# A helical minibinder against BetI

The target is BetI, a helix-turn-helix transcriptional regulator from Actinomycetes. The site is a largely helical surface where hydrophobic patches lie among charged side chains.

Target sequence: MTSSSTPPRRRDAARTRQLLLDAARRRFATIGYAETTVRHIADEAGVNVALISRYFVSKEGLFEAALTASFTELRAAAGDVDPARIPETIAEQIIGQSSNTGPSHALLLILRSSGEERADRIRLRFLHMFAEKLSEAASLQGGDPDTLRAQILLSTAIGATLLRATNLEPLASASAADLTGPLRDVLQALIKVT

Starting binder, 89 residues: SLLFLYFMYRFFLDFFAALVEGDDEESSRLAVARLENIKYAFVDEEDEDASDFADELIDRAEELVEDGATPSEVYRFAREFVDEAERRQ

Backbone model:
Amino acid sequence: MTSSSTPPRRRDAARTRQLLLDAARRRFATIGYAETTVRHIADEAGVNVALISRYFVSKEGLFEAALTASFTELRAAAGDVDPARIPETIAEQIIGQSSNTGPSHALLLILRSSGEERADRIRLRFLHMFAEKLSEAASLQGGDPDTLRAQILLSTAIGATLLRATNLEPLASASAADLTGPLRDVLQALIKVT
Amino acid sequence: SLLFLYFMYRFFLDFFAALVEGDDEESSRLAVARLENIKYAFVDEEDEDASDFADELIDRAEELVEDGATPSEVYRFAREFVDEAERRQ
Repeated sequence: MTSSSTPPRRRDAARTRQLLLDAARRRFATIGYAETTVRHIADEAGVNVALISRYFVSKEGLFEAALTASFTELRAAAGDVDPARIPETIAEQIIGQSSNTGPSHALLLILRSSGEERADRIRLRFLHMFAEKLSEAASLQGGDPDTLRAQILLSTAIGATLLRATNLEPLASASAADLTGPLRDVLQALIKVT
Repeated sequence: SLLFLYFMYRFFLDFFAALVEGDDEESSRLAVARLENIKYAFVDEEDEDASDFADELIDRAEELVEDGATPSEVYRFAREFVDEAERRQ
């Protein structure tokens, strides 16, 4: 209670929290969850390892925070998702999550197996969350009680992102406008009328 | 935007509740940390209304945990807090 009444302390905490989160995202994505310790993360961030327990509770909590933060890349692109523009939104995500040096850390974090049961359960829960929201936004729920159609659409988006990141042409040079038509065709094939 | 933030809180609260947890102090601290994760992921510092909403929610959740609230009690409070705020829109 009393600690929450100190505004400069809150700004310092937010900055320190972000340093830890950024280091965690980099290490989990590039080194791997099982191989990374909270001390590795704190050392890279240049802060006291005890702050990880304070801000994130545990290594698993920090991993969950990193997954939550990775979700913002969709939010930052759109603000609000327009269902009529789903193919355009996916096209923008494919471009934004790939570069000539490889897939984004956000994508690697979500796809990479952790080698640990609890961390993988959290990661797979986030993937299920993506599929459920995509199913709702793209109107796939009617013929797809287990969200399999949404998972296929998601697989198309992820596959395109990964292949683009390996410099496969013409995918690697494609603009969002180039990608939108083929993506709309895939979406239409998945839509069912009930 | 406040309506988007309300949606994101409801969405994540449902999924956090499904990640079966214990009732110990660490589990209750994690519940508060999850509310913070949503704020820092989705709230621009310049959006004063969204920042104020998230800060009040988190402050109230911290008070509940200091008073011994379980994760389920924190998530129930948070959902009610979001629902109340939306009704006033």

The binder's first helix lays phenylalanines against the target around Phe71, Phe126 and Met129. Its second helix runs past target Val57, Glu64, Thr68 and Arg17, and its third reaches Arg10. All structures and changes in binding described here are computed, and none is measured. Each candidate is made from the running best and compared with it.

## The second helix and the loop before it

The first candidate combines A41N and F42L. Binder Ala41 rests on target Thr68, and Phe42 on Phe71 and Thr72. This is predicted to be a much worse binder. Asn41 lies against Ala69 and Thr72, while Leu42 keeps Thr72 but loses Phe71, and contacts shift elsewhere along the helix. Crowding at 41 or the loss of the ring at 42 could be responsible, and both replacements are dropped.

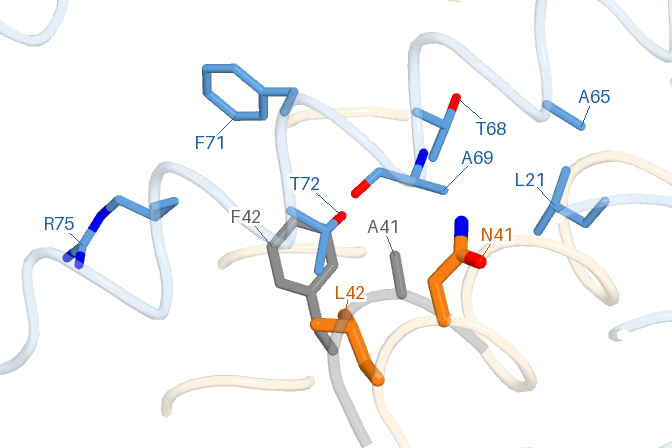
A41N and F42L near target Thr68, Ala69, Phe71 and Thr72, with old side chains gray, new ones orange and target residues blue. Throughout, dashed lines are the polar contacts of just the one model drawn; some don't hold up in repeat predictions, and the text doesn't count them.

Next come E21N and A33V. The binder's loop residue Glu21 forms a salt bridge with target Arg118, and Ala33 only grazes Tyr55 and Val57. Modelled binding is looser than in the running best. Val33 now packs against Tyr55 and Phe56, but Asn21 finds no lasting partner. The lost charge pair may outweigh the added packing, or valine may suit the helix poorly.

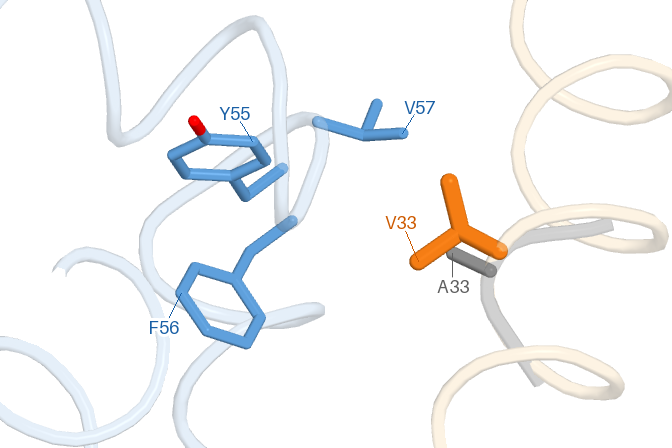
A33V beside target Tyr55, Phe56 and Val57.

R29Q and A41R replace a binder arginine that hydrogen-bonds to target Ser53 and leans on Val57, and the alanine over Thr68. This variant is predicted to bind far worse. It has no reliable placement on the target, so its contacts cannot be read. Arginine may be too large for position 41, though the change at 29 could also contribute.

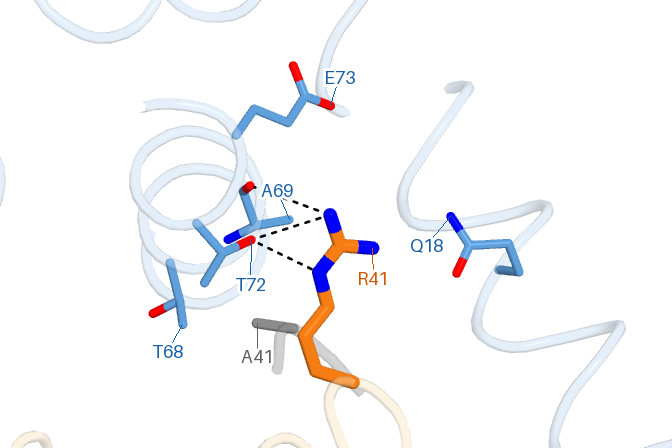
A41R with target Thr68, Ala69, Thr72 and Glu73.

S28V and E36W alter a serine with no stable target contact and a glutamate that brushes target Arg17 and Tyr55. The result is expected to be a better binder. Val28 still makes no lasting contact, whereas Trp36 packs against Arg17, and binder Phe16 picks up Glu64. An indole offers a broad face to an arginine side chain, making Trp36 the likelier contributor, although it is not tested alone. Both replacements enter the running best.

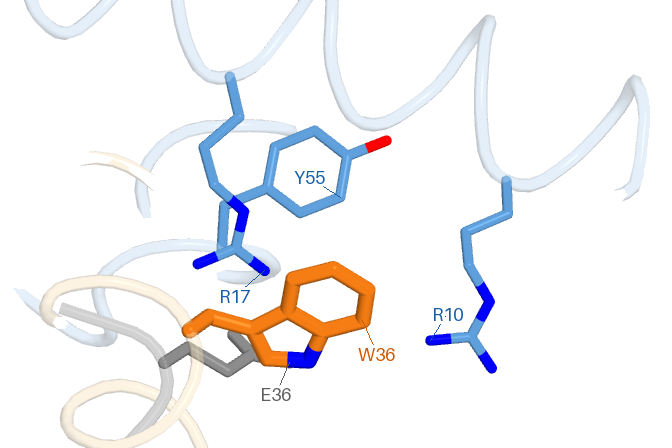
E36W with target Arg10, Arg17 and Tyr55.

## The loop and the aromatic contacts

L19P and E26R change the binder leucine lying on target Arg125 and the glutamate lying on Val57. This candidate is predicted to bind more loosely than the running best. Pro19 hardly reaches Arg125, while Arg26 keeps the Val57 contact. Proline may cost both packing and backbone freedom, but the charge reversal at 26 cannot be excluded. Neither is kept.

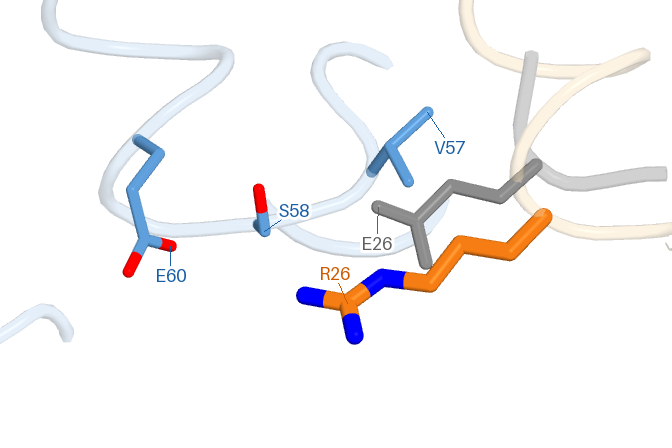
E26R near target Val57, Ser58 and Glu60.

F4K and Y40K each exchange a ring for lysine. In the running best, Phe4 only skims target Asp80, and Tyr40 packs against Ala14 and Arg17. The prediction is weaker binding. Lys4 remains marginal, and Lys40 moves to Gln18, packing against it and forming a hydrogen bond. That bond may be poor compensation for a ring, especially as it brings positive charge near the target's arginines.

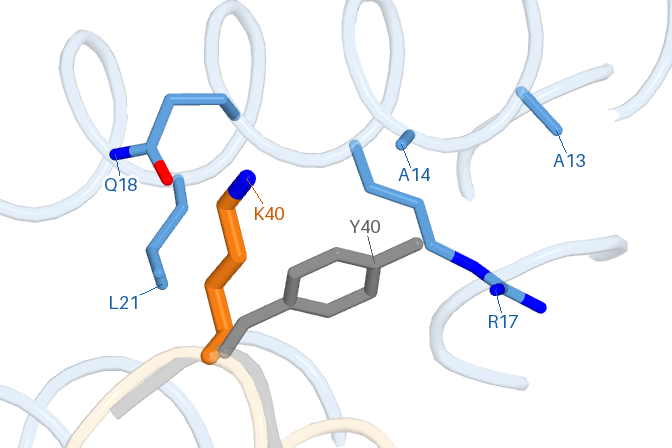
Y40K among target Ala14, Arg17, Gln18 and Leu21.

F12M and F15V act on the first helix, where Phe12 touches target Thr68, Phe71, Phe126 and Met129, and Phe15 covers Arg125, Phe126 and Met129. This is computed to be a worse binder. Both new side chains lose Met129, and binder Met12, Met8 and Phe42 all miss Phe71. The replacements are still hydrophobic, which suggests that this patch needs the size and shape of the rings.

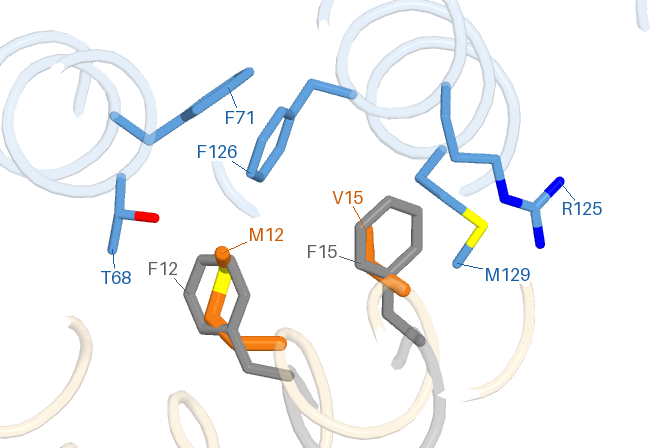
F12M and F15V against target Thr68, Phe71, Arg125, Phe126 and Met129.

## The third helix and the middle of the second

D59P removes a third-helix aspartate that forms a salt bridge with target Arg10. Predicted binding is on par with the running best. Pro59 makes no persistent contact, so the bridge seems to contribute little, perhaps because it is exposed to water. The running best keeps its aspartate.

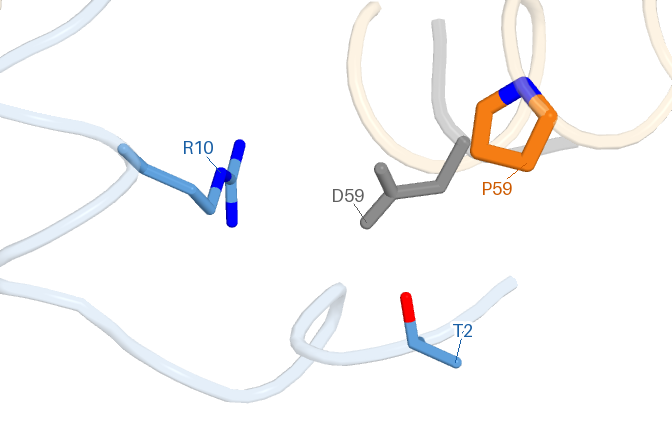
D59P with target Thr2 and Arg10.

N37D and E56N replace the binder asparagine resting on target Ala65 and a glutamate with no regular target partner. The variant is expected to bind far worse, and no dependable pose emerges. Asp37 is the natural suspect, since it would put a carboxylate against a methyl group with little room for water, but the pair does not isolate it.

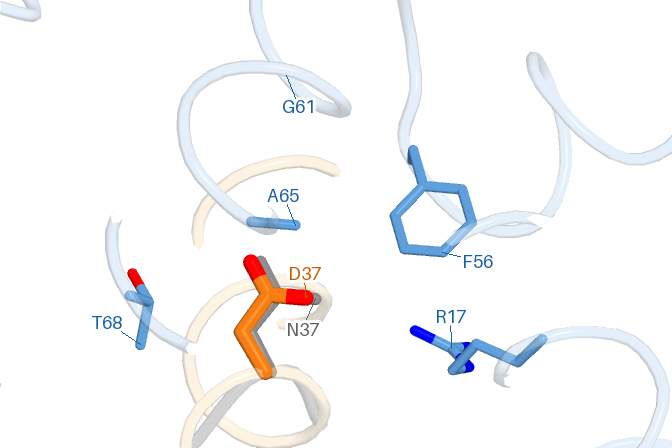
N37D laid onto the earlier design's pose, near target Arg17, Phe56, Ala65 and Thr68.

N37A changes that same asparagine over target Ala65, this time alone. It is predicted to be a better binder. Ala37 packs against Ala65 and Thr68, and binder Ala41 gains Ala69, even as Arg29 gives up a hydrogen bond to Ser53. A small, nonpolar, helix-favoring residue plausibly lets the helices sit closer, which would also fit the aspartate result. Ala37 is carried forward.

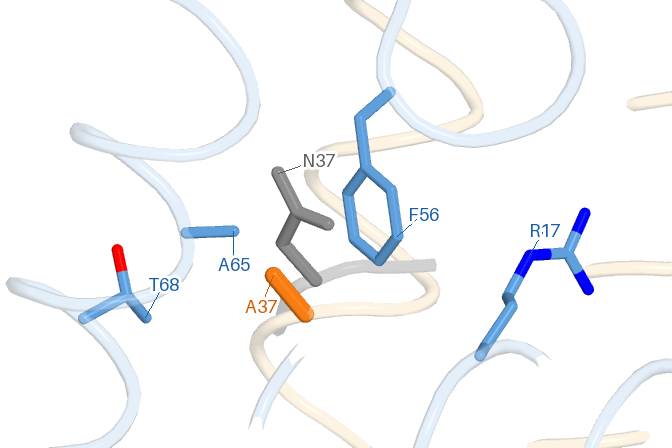
N37A with target Arg17, Phe56, Ala65 and Thr68.

A41H comes with I58L. Binder Ala41 now sits on target Thr68 and Ala69, while Ile58 has no sustained contact with the target. Binding is expected to be much looser than in the running best, and the complex cannot be modelled with confidence. As with asparagine and arginine, a larger residue at 41 may wedge the helices apart, though Leu58 could disturb the binder's own packing.

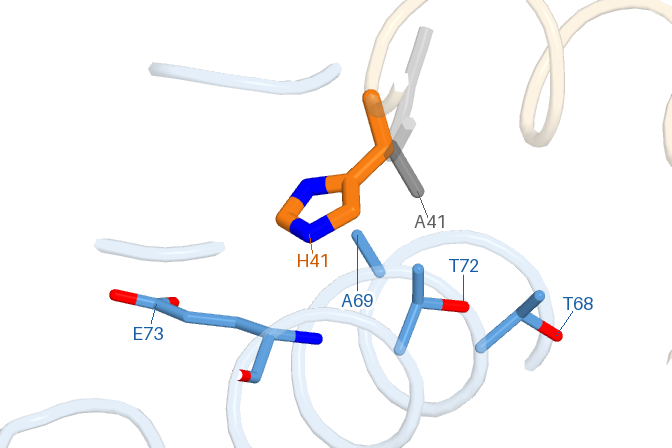
A41H facing target Thr68, Ala69, Thr72 and Glu73.

## The charged residues of the second helix

R34H replaces the binder arginine that forms a salt bridge with target Glu64. It is predicted to bind far worse. His34 still hydrogen-bonds to Glu64, but Ala37 slips off Thr68, and new contacts elsewhere do not make up for the change. Histidine is shorter and mostly uncharged, so it probably cannot supply the reach and charge this site favors. Arg34 stays.

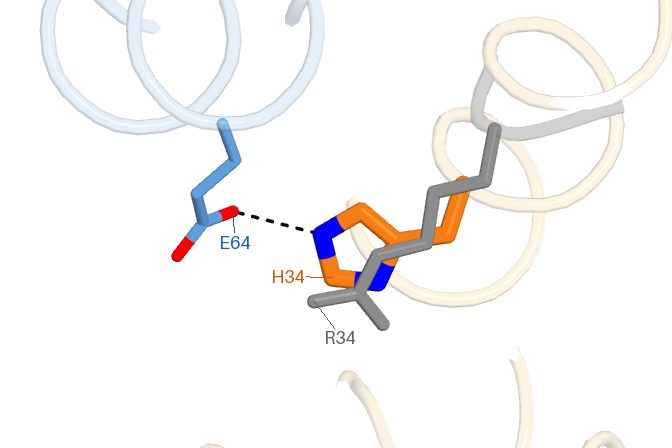
R34H opposite target Glu64.

E26D and R29K shorten two side chains while preserving their charges. Both old residues touch target Val57, and Arg29 also hydrogen-bonds to the backbone of Ser53. This is expected to be a better binder. Asp26 and Lys29 stay on Val57, the backbone bond disappears, and binder Ala33 gains Phe56, while Arg34 comes near the like-charged Arg118. The helix may seat more snugly, but the contacts give no clear explanation. The pair joins the running best.

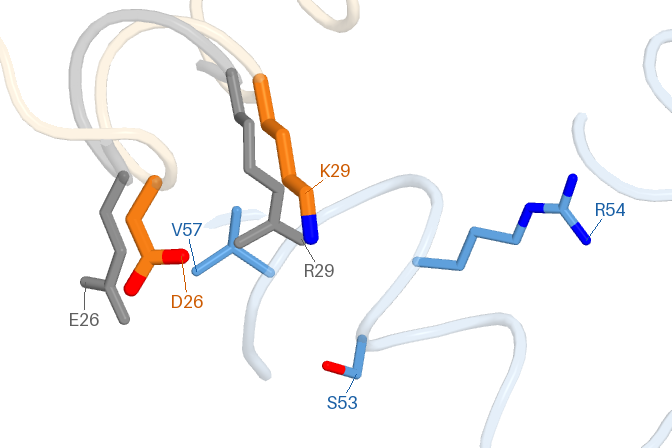
E26D and R29K near target Ser53, Arg54 and Val57.

R34H is now tried in this background, where Arg34 pairs with target Glu64 but also lies close to Arg118. Computed binding is much looser than in the running best. His34 again makes a hydrogen bond to Glu64, and the first helix shifts, losing contacts with Thr72, Arg75 and Ala76 while gaining others. The salt bridge appears to be worth more than any relief from repulsion.

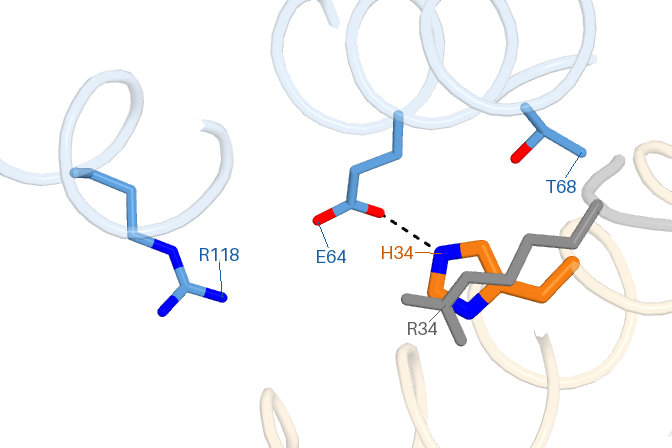
R34H with target Glu64, Thr68 and Arg118.

R34H is then combined with A41V, changing both the partner of target Glu64 and the alanine that now packs against Ala69 and Thr72. The prediction is far weaker binding, with no trustworthy pose. His34 is already costly alone, so valine's share is uncertain, although the loss of a defined pose is consistent with crowding at 41. Neither replacement is kept.

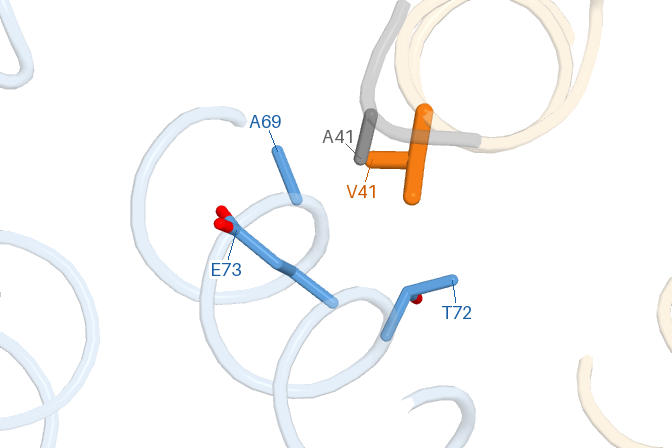
A41V beside target Ala69, Thr72 and Glu73.

## What this target wants from a binder

The best design carries E26D, S28V, R29K, E36W and N37A. It has a confidently modelled interface and is predicted to bind far better than the starting design.

Final sequence: SLLFLYFMYRFFLDFFAALVEGDDEDSVKLAVARLWAIKYAFVDEEDEDASDFADELIDRAEELVEDGATPSEVYRFAREFVDEAERRQ

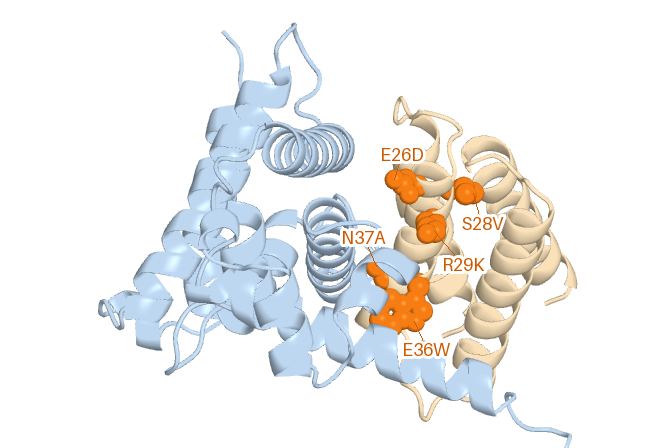
The final complex, with the target pale blue, the binder pale orange and side chains that differ from the start shown as orange spheres.

The predictions favor large aromatic residues on both sides of a close helix-to-helix contact. On one side, binder Phe12 and Phe15, supported by Phe11 and Phe16, cover the target patch around Phe71, Phe126 and Met129, with Leu19 on Arg125. On the other, Trp36 and Tyr40 spread over target Gln18 and Leu21, with Trp36 also reaching Arg17 and Phe56, and Tyr40 hydrogen-bonding to Asp22.

Between them, alanine is favored at binder positions 37 and 41, facing target Ala65, Thr68, Ala69 and Thr72. The evidence is direct for 37. At 41, every larger residue tried fares badly, but always alongside another replacement.

Among the charges, binder Arg34 opposite target Glu64 has the clearest support. Asp26 and Lys29 are favored as a pair beside Val57, while the bridge from Asp59 to Arg10 looks dispensable. The predictions argue against shrinking the first helix's central rings, adding bulk or charge where the helices meet, and trading the Glu64 salt bridge for a histidine hydrogen bond.